# Fitting an antibody to an acidic surface of a PIN domain protein

A surface that mixes carboxylates with exposed aromatic and aliphatic groups poses an awkward chemical problem. A binder gains by covering the nonpolar patches, but in doing so it strips water from nearby charges, which then need new partners. The target here, a PIN domain-containing protein from an unclassified member of the Bacteroidota, presented such a surface across helices, strands and loops. The binder was an antibody Fv.

Target sequence: MKLLLDTQAFIWFSENDKSLSQKIKNEIEDTDNLIMVSIASLWEMTIKMGLGKLKLSCDIEKMIEKLYQNGFELLTILPDHLIKLSTLNLFHRNPFDRIIISQGLYENIRIISSDPIFDEYGVRRVWY

Starting antibody: VH: QVQLQQSGADLVRPGASVKLSCTASGFIYTSYLIHWVKQRPEQGLEWIGRIILGRGAAKYAPKFQDKATLTADTSSNTAYLQLSSLTSEDTAVYYCGRISSYDSWGQGTTLTVSS VL: DIVMTQSQKLMSTSVGDRVSITCKASQIVGNYLAWYQQKPGQSPKPLIYLAKYRYTGVPDRFTGSGSGTDFTLTINNVQSDDLADYFCLQDWTARLTFGAGTKLELK

A model of the two together, with the target as the first chain:
């Protein structure tokens, strides 16, 4: 099945962080699953790394390389994603999360996210 | 964009094995996920499977599970399709490709199985 | 497996005409439908992804429409260079399936 990672889930997976349960890690590594990462996540990470608010084991270029080497697909932002975003209620203020949520809703894709606020938007959230 | 260069045409005898190659070149910011597709004369396209070059992880269509073996050499960005126990039904053009929003296809490899 | 049906096997047309090629999925595939062009002796060339978005370099006369199970590739102002086979593909599932193709020929 298709699974969209939110920014935090992508970071935790890329850093082999224990905040991802083994069950979630197994879902991401399952070859029956098609894993997607939004360009909005890379944009958010780039901003936070540039501000010194996010420290990773490698730079953004190597993170992108790892994304593709794992067989993940980069989900770009299409006009229909922005149209969907324009209809969303403001349940929280994170603009990157809201774009990722819009992509999940428009594409009818489940989102791996630890943040229960995603449920308020009606996405199919996966977290164990 | 990524360019996929496939190995040349091959003529083999029934019962033999063959190993076809597909080498990726170009921009590194593209998917390392390579699909393999079979096209017999006057027949449609059949998905064989796919491999993740960076991990060597492969997935197969059930029809090809006992026929095909997908491998990868990450150092050369090359995917391989090995076909075993060849019969005349394996005579086809074999394509490798990235099949997604940014896809590209190799030029195809013609395999002929003949006595 | 999801069966992709292209009911039109062969279509004859003239330069300047508008042609519509259909594709039906046996199950809902959402928007995960692509269109390819294949000329004799060549590999498939991508035209449309996500049912309606053109790949870079594809002329505006090619348009895709539909969602769910019913999809259409429309070629406006057909050119002689458009003589080819046209296939749909679903990539909603990990196991890709293709339509049998529609051959477009000029009168």
């Amino acid at each position: 099945m298709k699974l969209l990672l939110d920014t935090q889930a992508f970071i935790w997976f890329s850093e082999n962080d224990k905040s991802l349960s083994q069950k979630i890690k197994n879902e991401i590594e399952d070859t029956d699953n098609l894993i997607m990462v939004s360009i909005a996540s890379l944009w958010e990470m780039t901003i936070k790394m540039g501000l010194g608010k996010l420290k990773l084991s490698c730079d953004i270029e190597k993170m992108i390389e790892k994304l593709y080497q794992n067989g993940f697909e980069l989900l770009t932002i299409l006009p229909d994603h922005l149209i969907k975003l324009s209809t969303l209620n403001l349940f929280h203020r994170n603009p990157f999360d809201r774009i990722i949520i819009s992509q999940g809703l428009y594409e009818n894709i489940r989102i791996i996210s630890s943040d229960p606020i995603f449920d308020e938007y009606g996405v199919r959230r996966v977290w164990y | 964009q990524v360019q996929l260069q496939q190995s040349g045409a091959d003529l083999v005898r029934p019962g033999a094995s063959v190993k076809l190659s597909c080498t990726a070149s170009g921009f590194i910011y593209t998917s390392y996920l390579i699909h393999w597709v079979k096209q017999r004369p006057e027949q449609g396209l059949e998905w064989i499977g796919r491999i993740i070059l960076g991990r060597g992880a492969a997935k197969y269509a059930p029809k090809f599970q006992d026929k095909a073996t997908l491998t990868a050499d990450t150092s050369s960005n090359t995917a391989y399709l090995q076909l075993s126990s060849l019969t005349s039904e394996d005579t086809a053009v074999y394509y490798c490709g990235r099949i997604s929003s940014y896809d590209s296809w190799g030029q195809g490899t013609t395999l002929t199985v003949s006595s | 497996d999801i069966v992709m049906t292209q009911s039109q096997k062969l279509m004859s047309t003239s330069v300047g005409d508008r042609v519509s090629i259909t594709c039906k999925a046996s199950q809902i595939v959402g928007n995960y439908l692509a269109w390819y062009q294949q000329k004799p002796g060549q590999s498939p060339k991508p035209l449309i992804y996500l049912a309606k978005y053109r790949y870079t370099g594809v002329p505006d006369r090619f348009t895709g429409s539909g969602s769910g199970t019913d999809f259409t590739l429309t070629i406006n102002n057909v050119q002689s260079d458009d003589l080819a086979d046209y296939f749909c593909l679903q990539d909603w599932t990990a196991r890709l399936t293709f339509g049998a193709g529609t051959k477009l020929e000029l009168k």

None of these antibodies was made or assayed, and all structures and outcomes were computed. The prefixes H: and L: mark the heavy and light chains, target residues carry no prefix, and numbering is sequential along each chain.

In the starting model, CDR-H1 lay against Ile64, Tyr68 and Gln69, while basic side chains from CDR-H2 reached Glu29, Thr31 and Asp32. The light chain covered Lys2, Glu107 and Ile109, as well as Leu78 and Asp80. Each variant was built on the best design so far, called the baseline, and compared with it.

## 1. H:R55F/H:A57I

The CDR-H2 pair H:R55F/H:A57I ranked far worse than the starting design, which remained the baseline. H:Arg55 had donated a hydrogen bond to the Glu29 backbone and rested against Asn70, while H:Ala57 had only grazed Thr31. The variant could not be placed reliably on the target. Phenylalanine cannot supply that hydrogen bond, and isoleucine may have crowded Thr31, but the effects could not be separated.

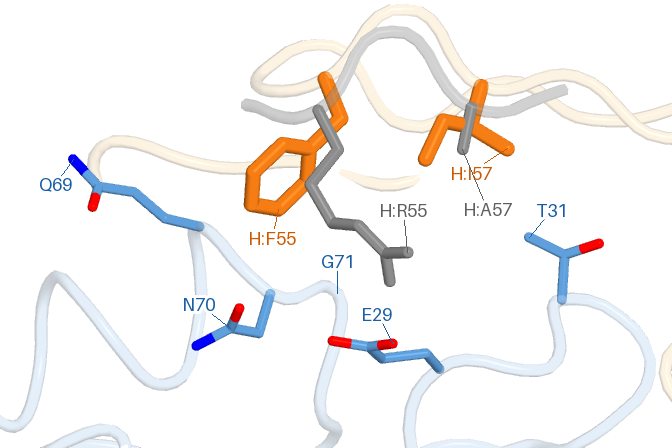
H:R55F/H:A57I near Glu29, Thr31 and Asn70, with old side chains in gray, new ones in orange and target residues in blue. Only one of the repeated predictions is pictured each time, with dashes for its possible hydrogen bonds; a bond that most other predictions lack is treated as absent in the text.

## 2. L:G30N/L:N31L

In CDR-L1, L:G30N/L:N31L was predicted to boost binding greatly, and it became the baseline. L:Gly30 had lacked a steady partner, whereas L:Asn30 lay against Asn108 and hydrogen-bonded to it. L:Leu31 settled onto Tyr106, which the earlier asparagine had only brushed. Pairing an amide with an amide and a hydrocarbon with an aromatic ring made chemical sense, although either replacement could have supplied most of the gain.

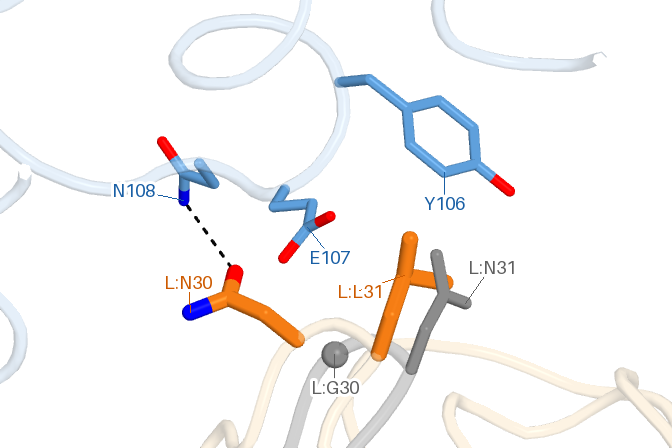
L:G30N/L:N31L beside Tyr106, Glu107 and Asn108.

## 3. H:Y102T/L:Y53H

Combining H:Y102T with L:Y53H was expected to reduce affinity sharply, so neither was kept. In CDR-H3, threonine lost the faint contacts that H:Tyr102 had made with Leu74 and Thr76. In CDR-L2, L:His53 still met Leu78 and hydrogen-bonded to Asp80, but it leaned on Asp80 in place of Pro79. The smaller, more polar ring may have covered this nonpolar patch poorly, or H:Tyr102 may have supported its own loop.

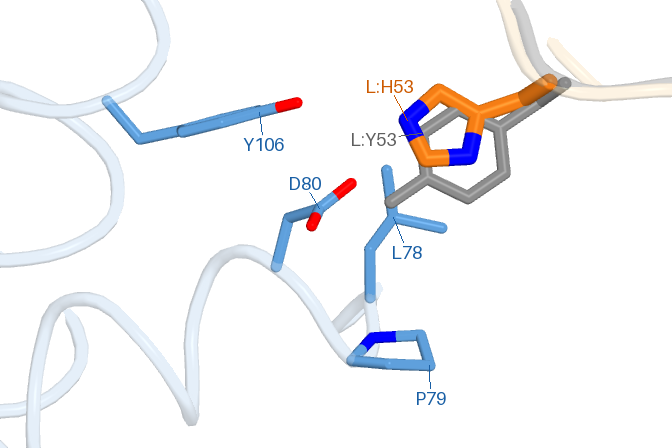
L:Y53H with Leu78, Pro79, Asp80 and Tyr106.

## 4. H:K59Y/L:L31W

H:K59Y/L:L31W ranked far below the baseline and was dropped. H:Lys59 had formed a salt bridge with Asp32, and L:Leu31 had covered Tyr106. No trustworthy binding arrangement emerged for the variant, so its contacts were unknown. Loss of the positive charge and the bulk of tryptophan were both plausible causes.

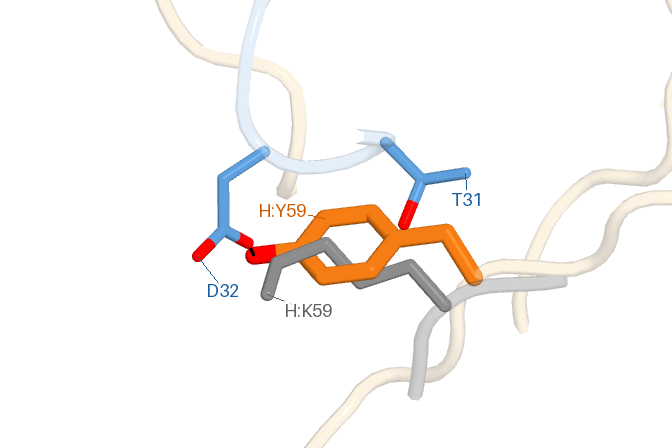
H:K59Y next to Thr31 and Asp32.

## 5. H:G54R

The single replacement H:G54R left predicted binding about the same, and the baseline kept its glycine. Arginine lay against Gln69, which glycine had scarcely reached. The added contact may have been too modest to repay the cost of ordering a long, flexible side chain.

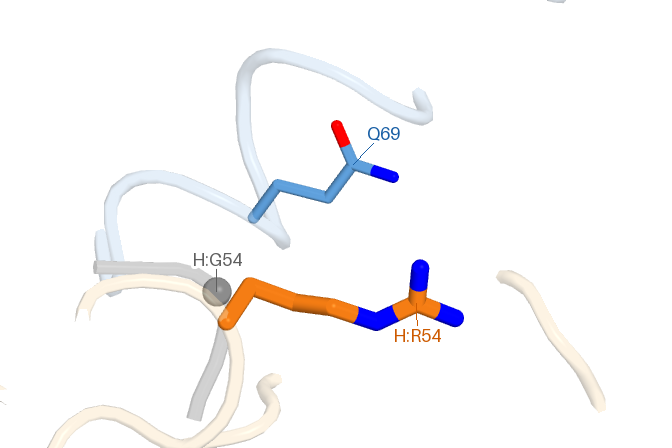
H:G54R beside Gln69.

## 6. H:Y29F/H:Y102G

Together, H:Y29F/H:Y102G were predicted to diminish binding severely and were discarded. In the baseline, H:Tyr29 had hydrogen-bonded to Glu61. Phenylalanine, lacking the hydroxyl, made no lasting contact, and H:Gly102 gave up the marginal ones with Leu74 and Thr76. Elsewhere, H:Tyr32 came off Tyr68 and L:Trp92 off Ile109, suggesting a wider shift. H:Tyr102 had again been removed in a poor variant, but the accompanying replacement left its role unproven.

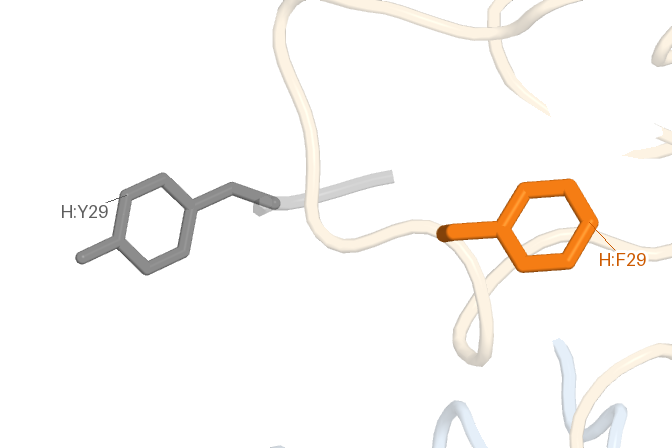
H:Y29F, with the old binder laid onto the new pose and no target residue near enough to draw.

## 7. H:R55Q/L:Y32M

A large loss of affinity was expected from H:R55Q/L:Y32M, and the baseline stood. L:Tyr32 had nestled against Lys2, Met36 and Glu107 while hydrogen-bonding to that glutamate, and H:Arg55 had reached the Glu29 backbone. The variant's pose was too uncertain to interpret. Methionine offers neither ring nor hydroxyl, and glutamine is shorter than arginine and uncharged, so either replacement could have been responsible.

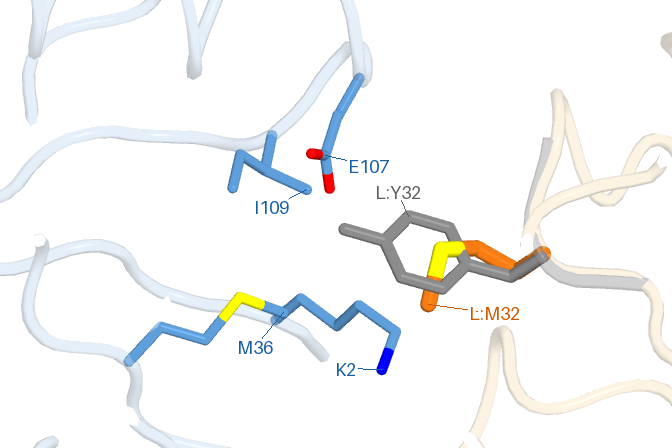
L:Y32M among Lys2, Met36, Glu107 and Ile109, with the variant laid onto the earlier design's pose.

## 8. H:R55K/L:L31E

With H:R55K/L:L31E, the design ranked worse and was not carried forward. H:Lys55 stayed against Asn70 but lost the hydrogen bond to the Glu29 backbone. L:Glu31 no longer held Tyr106 or found another partner. A carboxylate was probably a poor substitute for leucine beside an aromatic ring, especially with Glu107 nearby.

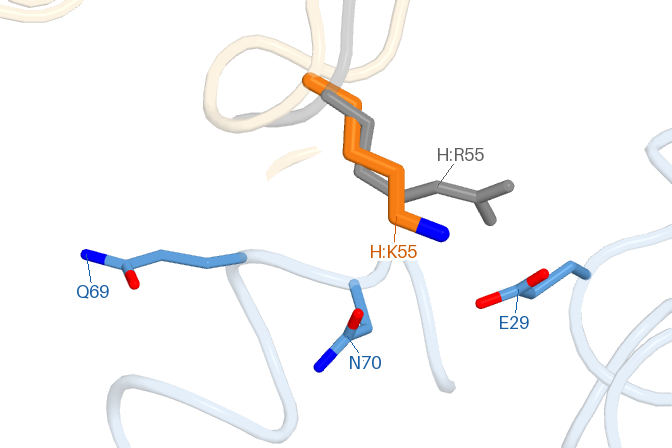
H:R55K from the paired variant, with Glu29, Gln69 and Asn70.

## 9. H:R55K

On its own, H:R55K ranked about level with the baseline, which retained arginine. Lysine again touched Asn70 without bonding to Glu29, so that bond appeared dispensable, at least while a long, basic side chain remained. The comparison pointed to L:L31E as the likely source of the preceding loss.

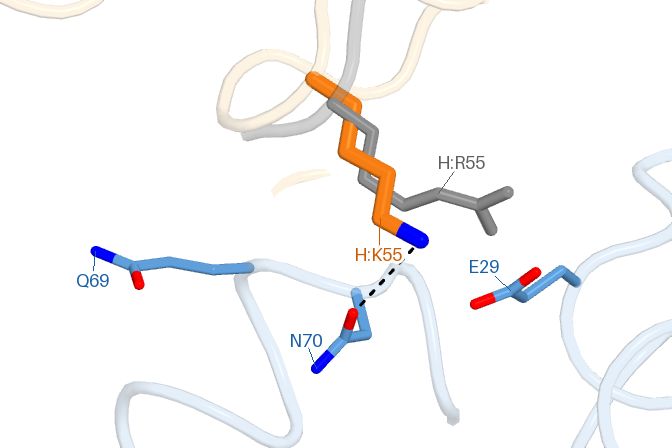
H:R55K alone, with Glu29, Gln69 and Asn70.

## 10. H:Y32F/L:Y32H

H:Y32F/L:Y32H was expected to enhance affinity, and both replacements entered the baseline. H:Phe32 only skimmed Tyr68, where tyrosine had rested on Tyr68 and Gln69. L:His32 stayed against Lys2, exchanged packing with Met36 and Glu107 for Ile109, and hydrogen-bonded to Lys2 and the Glu107 backbone. Nearby, L:Asp91 gained a salt bridge with Lys2, while L:Trp92 withdrew from Lys2 and Ile109. Better polar pairing around Lys2 may have outweighed the lost packing, though neither replacement was examined alone.

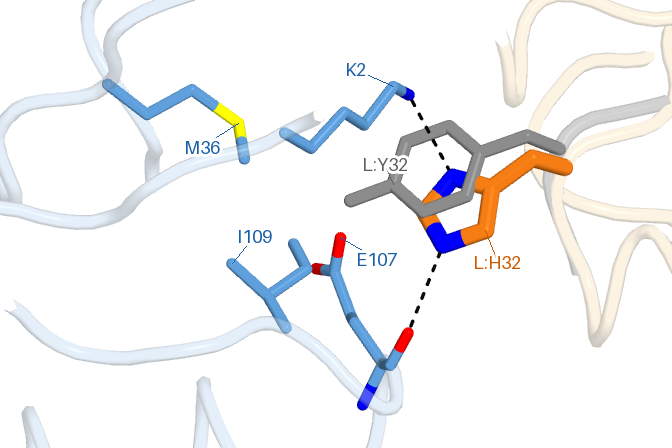
L:Y32H among Lys2, Met36, Glu107 and Ile109.

## 11. L:L50P

In CDR-L2, L:L50P was predicted to diminish binding greatly, so leucine stayed. L:Leu50 had lain against Glu107, whereas proline met Leu78. L:His32 lost Ile109 and traded its hydrogen bond to the Glu107 backbone for one to the side chain, and L:Asp91 came close to the like-charged Glu73. H:Phe32 did pick up Gln69. Proline's constrained backbone may have reshaped the loop and unsettled the neighbouring polar network.

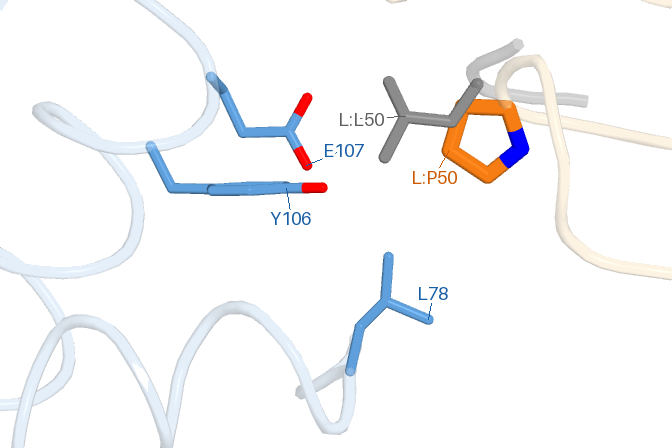
L:L50P with Leu78, Tyr106 and Glu107.

## 12. H:F32R

H:F32R ranked better and became the baseline. Arginine lay against Tyr68, which phenylalanine had hardly reached. Within the same loop, H:Tyr29 gained packing and a hydrogen bond with Glu61, and H:Ser31 gained a hydrogen bond to Glu73. Arginine pairs well with aromatic rings, and its charge probably suited this acidic neighbourhood. The gain belonged to this replacement, though part may have come through a better seating of CDR-H1.

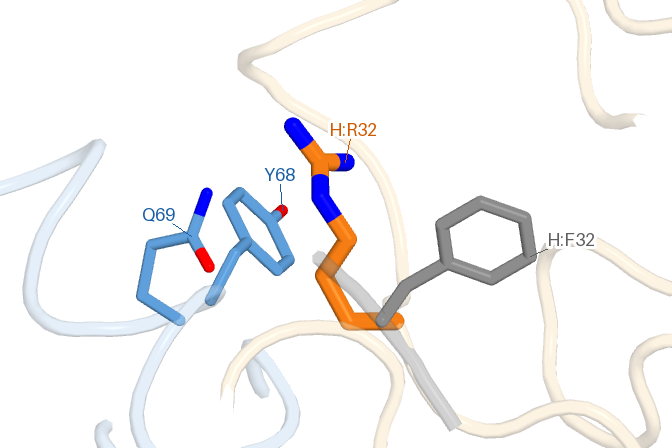
H:F32R beside Tyr68 and Gln69.

## 13. H:I28T

Predicted affinity was essentially unchanged by H:I28T, which was not adopted. Neither isoleucine nor threonine held a steady contact with the target, consistent with a position that contributed little to the interface.

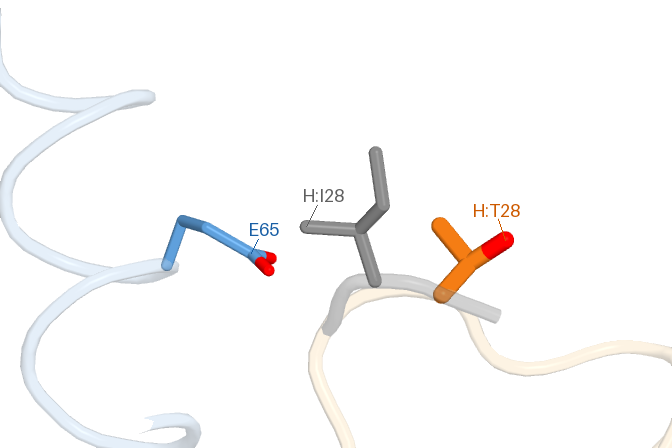
H:I28T with Glu65.

## 14. H:A57P/L:Y49D

The variant H:A57P/L:Y49D ranked much worse, leaving the baseline intact. Proline grazed Thr31 just as alanine had. In the framework, L:Asp49 lost tyrosine's slight contact with Leu78, and L:Tyr53 slipped off Pro79. These small changes did not readily explain so large a drop. Strain in CDR-H2 or a poorly accommodated charge in the light chain might have contributed.

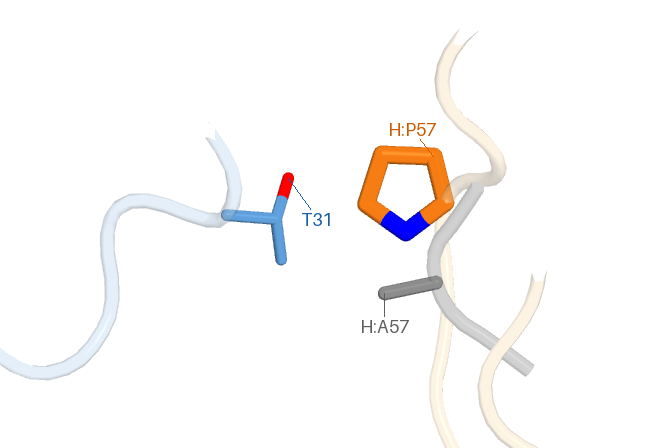
H:A57P next to Thr31.

## What the target wanted from a binder

The best design was variant 12, which carried H:F32R/L:G30N/L:N31L/L:Y32H through the successive baselines; relative to the start, its heavy-chain change amounted to H:Y32R. It ranked far better than the starting antibody, and its interface was predicted with confidence.

Final antibody: VH: QVQLQQSGADLVRPGASVKLSCTASGFIYTSRLIHWVKQRPEQGLEWIGRIILGRGAAKYAPKFQDKATLTADTSSNTAYLQLSSLTSEDTAVYYCGRISSYDSWGQGTTLTVSS VL: DIVMTQSQKLMSTSVGDRVSITCKASQIVNLHLAWYQQKPGQSPKPLIYLAKYRYTGVPDRFTGSGSGTDFTLTINNVQSDDLADYFCLQDWTARLTFGAGTKLELK

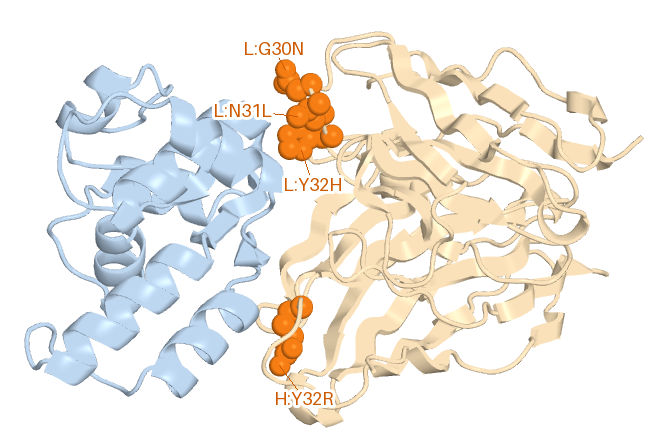
The final complex, with the target in pale blue, the antibody in pale orange and side chains that differ from the start as orange spheres.

On the light chain, the predictions favored an amide at L:30 facing Asn108, a medium-sized hydrophobe at L:31 on Tyr106, and a hydrogen-bonding ring at L:32, which joined L:Asp91 around Lys2. L:Leu50 covered Glu107, L:Tyr53 spanned Leu78 to Asp80, and L:Lys52 paired with Asp80.

On the heavy chain, they favored arginine at H:32 against Tyr68 and retained hydroxyls at H:29 and H:31 for Glu61 and Glu73. Basic side chains at H:50, H:55 and H:59 met the stretch from Glu29 to Asp32, although lysine served about as well as arginine at H:55.

The clearest things to avoid were proline at L:50 and a carboxylate at L:31. Removing positive charge from CDR-H2, enlarging H:Ala57, or replacing H:Tyr29, H:Tyr102, L:Tyr49 or L:Tyr53 also accompanied large predicted losses, but only in paired replacements, so those cautions were less certain.